# Editing a nanobody against a Snodgrassella DUF4926 protein

The target is a DUF4926 domain-containing protein from Snodgrassella, and the sequence used may be just one domain of it.

Target sequence: MDYAAGEKVELGDVVTFAGGLEGIIICCFDTKEYFPDFEYESFTDVCKSGVMIRTYGGGLVHYSYPDYDLILLSKADSKS

The site combines a strand running from Leu60 to Tyr63, nearby Met52, a short helix carrying Ser42 and Phe43, and loops that supply Asp45, Val46, Cys47, Ser64, Tyr65 and Asp67. The binder is a 121-residue nanobody.

Starting nanobody: QVQLVESGGGSVQAGGSLRLSCAASGYIGSIKAMAWFRQAPGKGDERVAVIELEDGPPNYADSVKGRFTISQDNAKNTVYLQMNSLKPEDTALYYCASYEALSPHLYYFNWGQGTQVTVSS

Backbone model:
Amino acid sequence: MDYAAGEKVELGDVVTFAGGLEGIIICCFDTKEYFPDFEYESFTDVCKSGVMIRTYGGGLVHYSYPDYDLILLSKADSKS
Amino acid sequence: QVQLVESGGGSVQAGGSLRLSCAASGYIGSIKAMAWFRQAPGKGDERVAVIELEDGPPNYADSVKGRFTISQDNAKNTVYLQMNSLKPEDTALYYCASYEALSPHLYYFNWGQGTQVTVSS
């Protein structure tokens, strides 16, 4: 799964979205990759594809696919 | 903005029943689904039930299947959790969550403050 700009979406990527919100990719549903503290099974009924983002305010935002307004700010550390 | 208000919690003896309500207001998008979660002492959060407001079947955690029932009213802004055959391990803070669609591909998840359920033996 890739951002609209072409980079690969990875866990821990810092992104901006929805016209100015910022957060961290915590789940990639298409590849079933997620951080251990994410309750993945609680979301698979409603989230079939795309990514889950944890906002810096603590909320959760789901994109069903990386649209044009989901923009990579910085790549995840390769080891975290 | 979005407000979720739970009610119906309380204390009950094992084998008893309680009915929780969650009323939702202040949306700028469409609510697609609502869920009940619980936080027991010393444990992580557990989603006990979820219902899609546009004719999806409900889903339940294995720990509550056959005992708990999630339902909605016709306005689709309120959900209920009927809890029967309650056990001490059902003791937890119960809170509801809403899955609000802001656009066809973008969802915001929100949670209420919760209502305490205590089941004594």
């Amino acid at each position: 799964m890739d951002y609209a700009a072409g980079e690969k979406v990875e866990l821990g990527d810092v992104v901006t979205f929805a016209g100015g919100l910022e957060g961290i990719i915590i789940c990639c549903f298409d590849t079933k990759e997620y951080f251990p503290d994410f309750e993945y099974e609680s979301f698979t009924d409603v989230c079939k594809s795309g990514v889950m983002i944890r906002t810096y305010g603590g909320g959760l935002v789901h994109y069903s696919y990386p649209d044009y307004d989901l923009i990579l700010l910085s790549k995840a550390d390769s080891k975290s | 903005q979005v407000q979720l208000v739970e009610s119906g919690g309380g204390s009950v003896q094992a084998g008893g029943s309680l009915r929780l309500s969650c009323a939702a207001s202040g949306y700028i998008g469409s609510i697609k689904a609502m869920a009940w979660f619980r936080q027991a002492p010393g444990k992580g959060d557990e989603r006990v039930a979820v219902i899609e407001l546009e004719d999806g079947p409900p889903n339940y955690a294995d720990s509550v299947k056959g005992r708990f029932t999630i339902s909605q009213d016709n306005a689709k802004n309120t959900v209920y959790l009927q809890m029967n055959s309650l056990k001490p391990e059902d003791t937890a803070l119960y809170y509801c969550a809403s899955y609000e669609a802001l656009s066809p591909h973008l969802y915001y998840f929100n949670w209420g403050q919760g209502t305490q359920v205590t089941v004594s033996s």

Numbering is sequential along each chain and follows no antibody scheme. At the start, the nanobody's CDR3 loop lies along the target strand, forming backbone hydrogen bonds from residues 105, 107 and 109. Its framework residues Phe37 and Arg47 meet target Ser42, and Arg47 forms a salt bridge with target Asp45.

All structures and outcomes here come from computation, not experiment. Each variant is compared with the incumbent, the best design so far.

## 1. What does Y99F+Y107A do?

In CDR3, Tyr99 rests against target Val46, while Tyr107 pairs its backbone with target His62.

Result: Predicted binding is about the same, and the starting design remains the incumbent. Phe99 still meets Val46, and Ala107 keeps the backbone bond. Neither contact depends on the atoms removed, which may explain the tolerance.

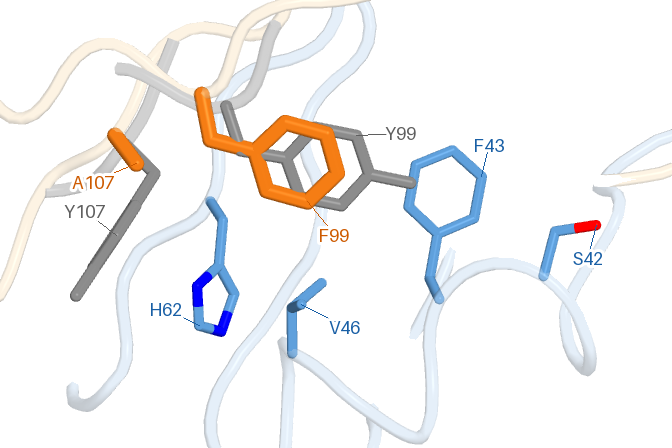
Y99F+Y107A near target Ser42, Phe43, Val46 and His62, with old side chains gray, new ones orange and target residues blue. The close-ups each come from a single predicted structure, whose polar contacts are dashed; the description keeps to bonds found in a majority of the models.

## 2. How does L106V fare?

Leu106 in CDR3 lies against Val61 and Tyr63 of the target strand.

Result: Predicted affinity rises, and L106V is carried forward. Val106 touches only Tyr63, and nanobody Asn59 loses its hydrogen bond to target Asp45, so the contacts do not explain the gain. Valine's preference for extended backbones may help the loop lie along the strand.

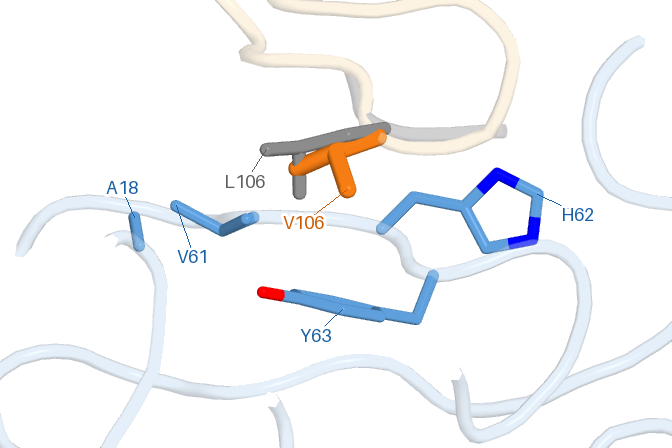
L106V with target Ala18, Val61, His62 and Tyr63.

## 3. What happens with V106N+Y107L?

Val106 contacts target Tyr63, and its neighbor Tyr107 bonds to the backbone of target His62.

Result: Predicted binding is far weaker, and no reliable bound arrangement emerges. Asparagine replaces a nonpolar contact with a polar group and is less suited to strands, but the leucine could also be responsible.

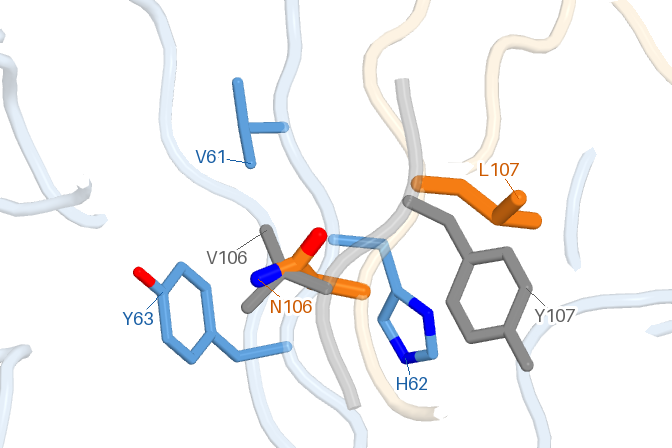
V106N+Y107L beside target Val61, His62 and Tyr63.

## 4. What is the effect of A33Y+F109Y?

Ala33 in CDR1 only grazes target Val46. Phe109 in CDR3 sits among target Phe43, Val46, Cys47, Met52 and Leu60, and bonds to the Leu60 backbone.

Result: The pair is predicted to impair binding. Tyr33 finds no lasting contact, while Tyr109 trades Val46 and Cys47 for His62. Nanobody Tyr99 loses a hydrogen bond to His62, and Arg47 and His105 also lose contacts. A hydroxyl may sit poorly in this nonpolar pocket, though neither edit is tested alone.

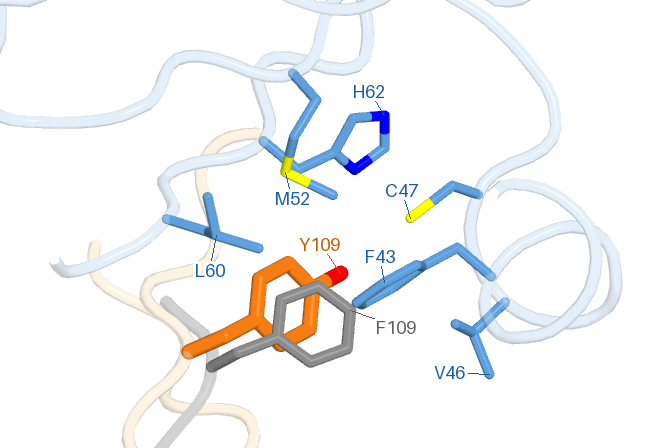
F109Y among target Phe43, Val46, Cys47, Met52, Leu60 and His62.

## 5. Where does H105Y+Y107D lead?

His105 in CDR3 hydrogen-bonds through its backbone to target Ser64 and leans on Tyr65. Tyr107 pairs with target His62.

Result: Predicted affinity falls. Both new residues keep those contacts, but nanobody Phe37 and Arg47 stop pressing against target Ser42, and Tyr99 leaves Val46. Either the larger ring or the new negative charge might shift how the nanobody sits.

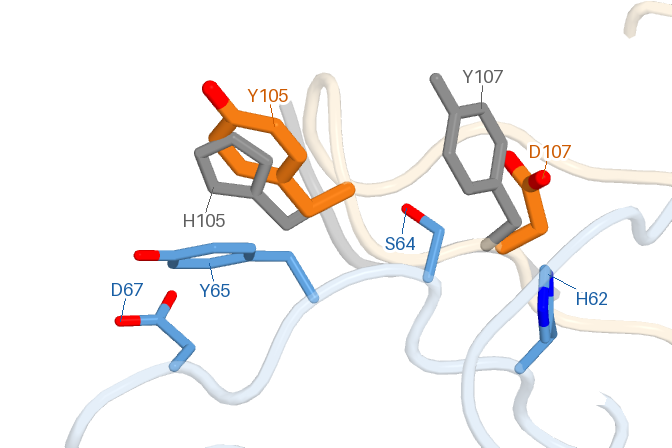
H105Y+Y107D with target His62, Ser64, Tyr65 and Asp67.

## 6. What does Y108H change?

Tyr108 in CDR3 rests on Val61 of the target strand.

Result: This variant is predicted to bind worse. His108 still reaches Val61, so no lost contact accounts for the drop. A more polar ring may be a poorer partner for valine's methyl groups.

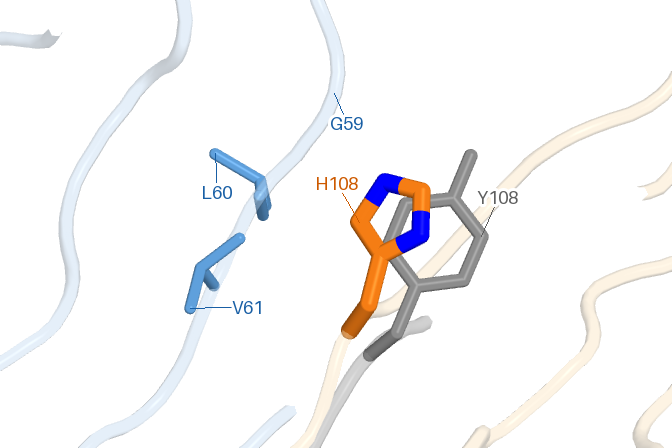
Y108H next to target Gly59, Leu60 and Val61.

## 7. How does V106G+Y108P turn out?

Val106 and Tyr108 contact target Tyr63 and Val61, respectively, on either side of the backbone bond made by residue 107.

Result: Predicted affinity falls sharply, and the complex cannot be modelled with confidence. Glycine adds flexibility, while proline restricts the backbone and lacks an amide hydrogen. Either could disrupt the pairing with the target strand.

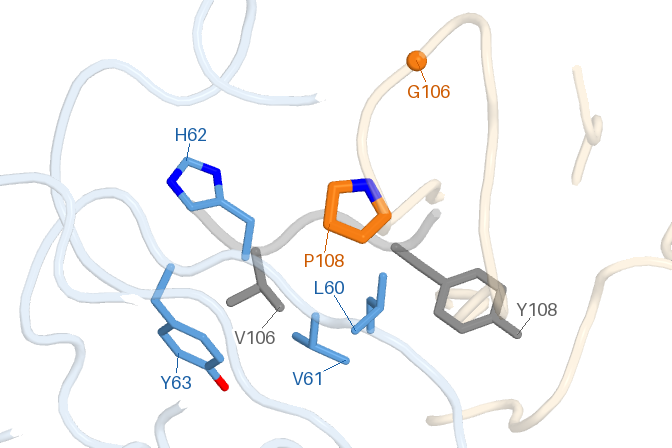
V106G+Y108P along target Leu60, Val61, His62 and Tyr63.

## 8. What comes of N59D+H105I?

Asn59 in CDR2 lies against target Asp45. His105 bonds to target Ser64 and touches Tyr65.

Result: Predicted binding is much weaker, with no dependable placement of the nanobody. Asp59 would put a negative charge beside Asp45, making repulsion plausible. Ile105 also replaces a polar ring near target Asp67, and the two effects cannot be separated.

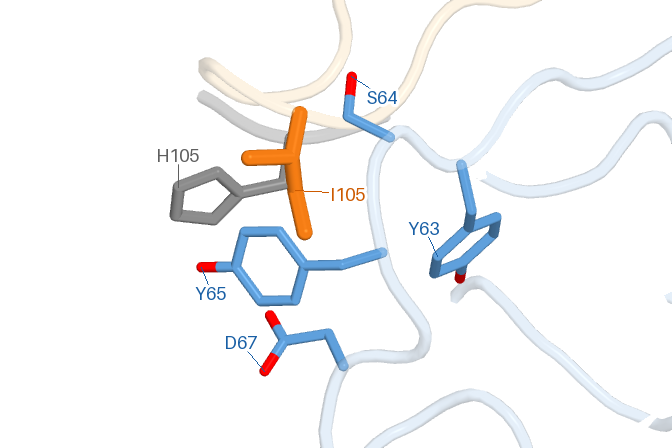
H105I near target Tyr63, Ser64, Tyr65 and Asp67.

## 9. How does F109I compare?

The ring of Phe109 occupies the target pocket lined by Phe43, Val46, Cys47, Met52 and Leu60.

Result: The edit is predicted to impair binding. Ile109 keeps the backbone bond to Leu60 but nestles against only Phe43 and Met52, and nanobody Arg47 loses its close fit with target Ser42. Isoleucine is hydrophobic, yet probably too small to fill the space.

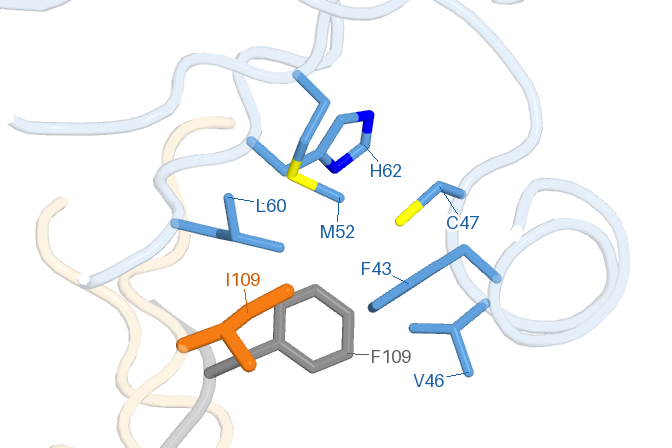
F109I amid target Phe43, Val46, Cys47, Met52, Leu60 and His62.

## 10. What follows from F109W?

The incumbent still has Phe109 in that pocket, with its backbone bonded to target Leu60.

Result: Predicted binding is stronger, and F109W joins L106V in the incumbent. Trp109 has the same partners and the same backbone bond as phenylalanine. Its broader ring system likely covers those nonpolar surfaces more fully.

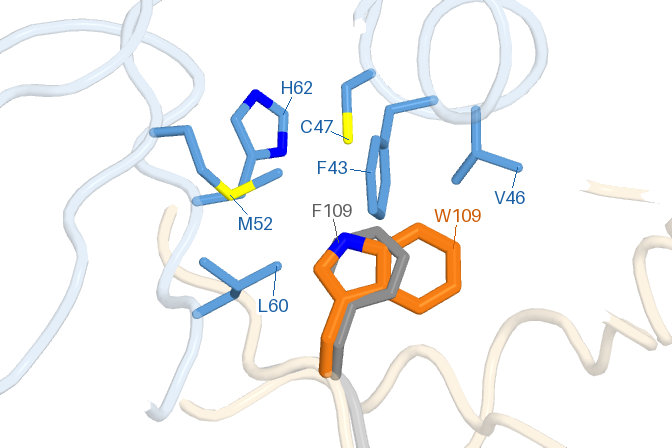
F109W with target Phe43, Val46, Cys47, Met52, Leu60 and His62.

## 11. What does Y107I do?

Tyr107 engages the target through its backbone bond with His62.

Result: The variant is predicted to bind far worse. That bond survives, and nanobody Tyr108 and Trp111 gain contacts with target Gly59 and Leu60, but Phe37 and Arg47 lose their hold on target Ser42. Since alanine was tolerated here alongside Y99F, losing the ring seems an insufficient explanation. Isoleucine's branching close to the backbone may instead tilt the loop or the whole nanobody.

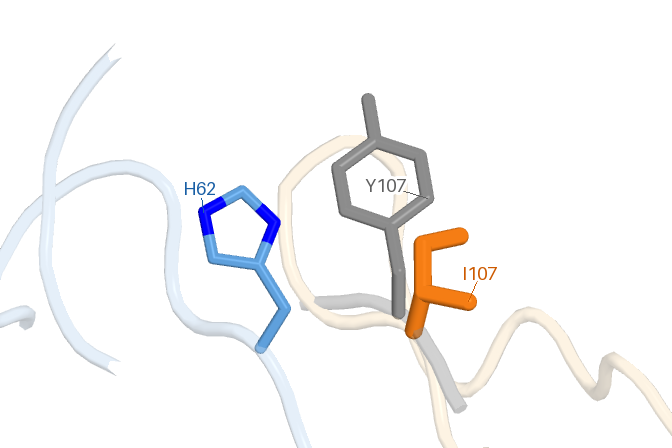
Y107I opposite target His62.

## 12. What happens with Y99T?

In the current incumbent, Tyr99 touches target Val46, Cys47 and His62, and hydrogen-bonds to His62.

Result: Predicted affinity drops steeply, leaving the bound position uncertain. Threonine is probably too short to span these residues. Phenylalanine was tolerated in variant 1, suggesting that the ring matters more than the hydroxyl.

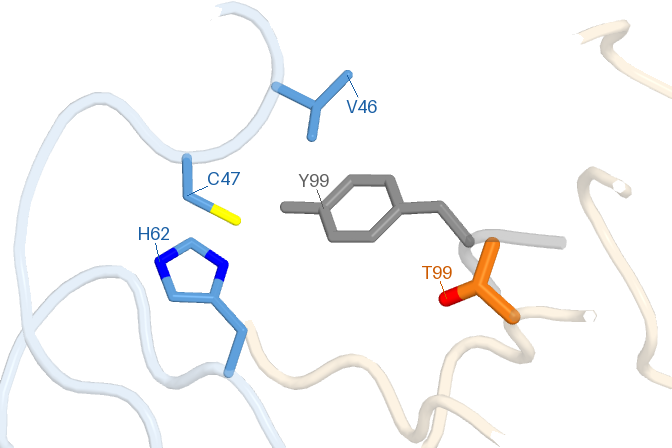
Y99T near target Val46, Cys47 and His62.

## 13. How does Y107W+Y108F fare?

Tyr107 pairs with the target His62 backbone, while Tyr108 now only brushes target Leu60 and Val61.

Result: Predicted binding is far weaker. Trp107 keeps the backbone bond, Phe108 meets Val61, and nanobody Arg47 gains a hydrogen bond to target Ser42. However, nanobody Phe37, Tyr99 and Trp109 lose close contact with Ser42, His62 and Cys47, respectively. Tryptophan's bulk may displace its neighbors, though Phe108 could share the blame.

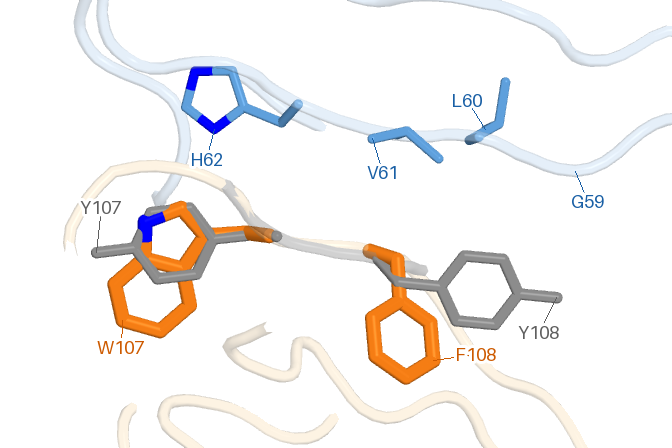
Y107W+Y108F beside target Gly59, Leu60, Val61 and His62.

## 14. What is the effect of G29D+Y108V?

Gly29 in CDR1 has no consistent contact with the target, and Tyr108 skims target Leu60 and Val61.

Result: The pair is predicted to improve binding, and both edits enter the incumbent. Asp29 has no steady partner and Val108 touches the same residues just as lightly, so the contacts leave the gain unexplained. Valine may favor the extended CDR3 backbone, but neither edit can be credited alone.

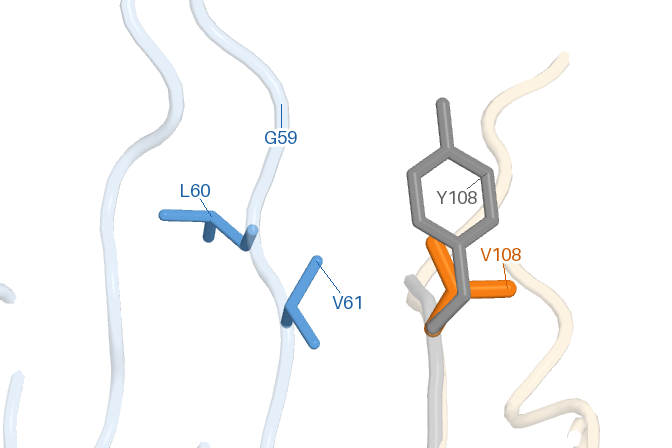
Y108V next to target Gly59, Leu60 and Val61.

## 15. Where does V106F+Y107K lead?

Val106 sits against target Tyr63, and Tyr107 holds its backbone bond to target His62.

Result: Predicted affinity falls a long way. Phe106 adds target Phe17, Ala18 and Val61 to its partners, and Lys107 keeps the backbone bond while adding a hydrogen bond to Ser64. Meanwhile, nanobody His105 loses one of its bonds to Ser64. The extra contacts may come at the cost of a strained loop, with either edit a possible cause.

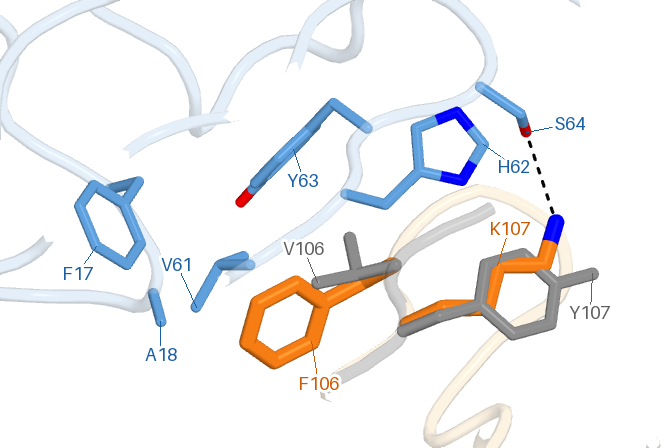
V106F+Y107K with target Phe17, Ala18, Val61, His62, Tyr63 and Ser64.

## 16. What does W109F change?

Trp109 contacts target Phe43, Val46, Cys47, Met52 and Leu60. This edit restores the original residue in a design that now carries Asp29 and Val108.

Result: The variant is predicted to bind worse, so Trp109 stays. Phe109 keeps the same partners, while nanobody Tyr99 loses target Cys47 and gains a hydrogen bond to the Val46 backbone. As in variant 10, the larger ring appears to fill the pocket better.

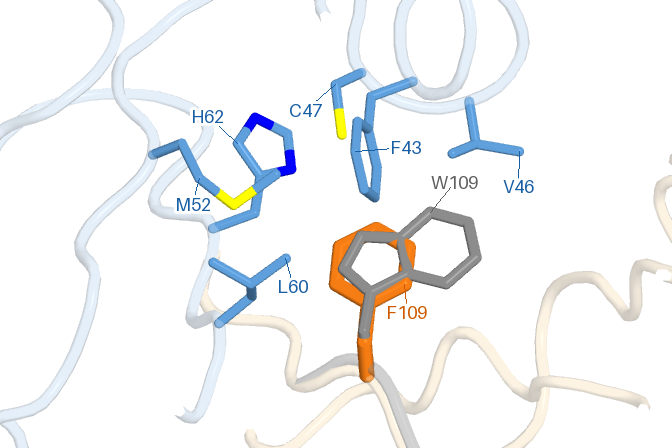
W109F among target Phe43, Val46, Cys47, Met52, Leu60 and His62.

## The final design

The best design is variant 14, which carries G29D+L106V+Y108V+F109W. It is predicted to bind far better than the starting nanobody, and its interface is modelled with confidence.

Final nanobody: QVQLVESGGGSVQAGGSLRLSCAASGYIDSIKAMAWFRQAPGKGDERVAVIELEDGPPNYADSVKGRFTISQDNAKNTVYLQMNSLKPEDTALYYCASYEALSPHVYVWNWGQGTQVTVSS

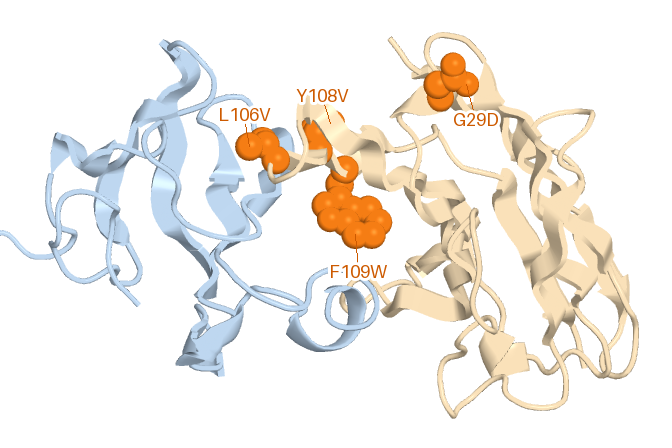
The final complex, with the target pale blue, the nanobody pale orange and side chains that differ from the start as orange spheres.

## What this target wants from a binder

The predictions favor an extended CDR3 whose residues 105, 107 and 109 pair with the backbone of target Ser64, His62 and Leu60. Position 109 needs a large aromatic side chain for the pocket around target Phe43 and Met52, with tryptophan ahead of phenylalanine and phenylalanine ahead of isoleucine. Position 99 appears to need an aromatic ring as well, beside target Val46.

Along the strand, compact valine is favored at 106 and, with the caveat that it arrived with Asp29, at 108. Tyrosine is the safest choice at 107, although alanine was tolerated in one pair. His105, which hydrogen-bonds to target Asp67 in the final model, is worth keeping. So are nanobody Phe37 and Arg47, which hold target Ser42, with Arg47 also bridging to Asp45.

The predictions argue against isoleucine at 107, threonine at 99 and histidine at 108. Paired edits suggest, less firmly, avoiding glycine or proline in the strand-pairing segment, bulkier or charged residues at 107, and an acidic residue facing target Asp45. Added contacts alone are a poor guide to predicted affinity here, and several weaker variants loosen their grip on Ser42, away from the edit itself.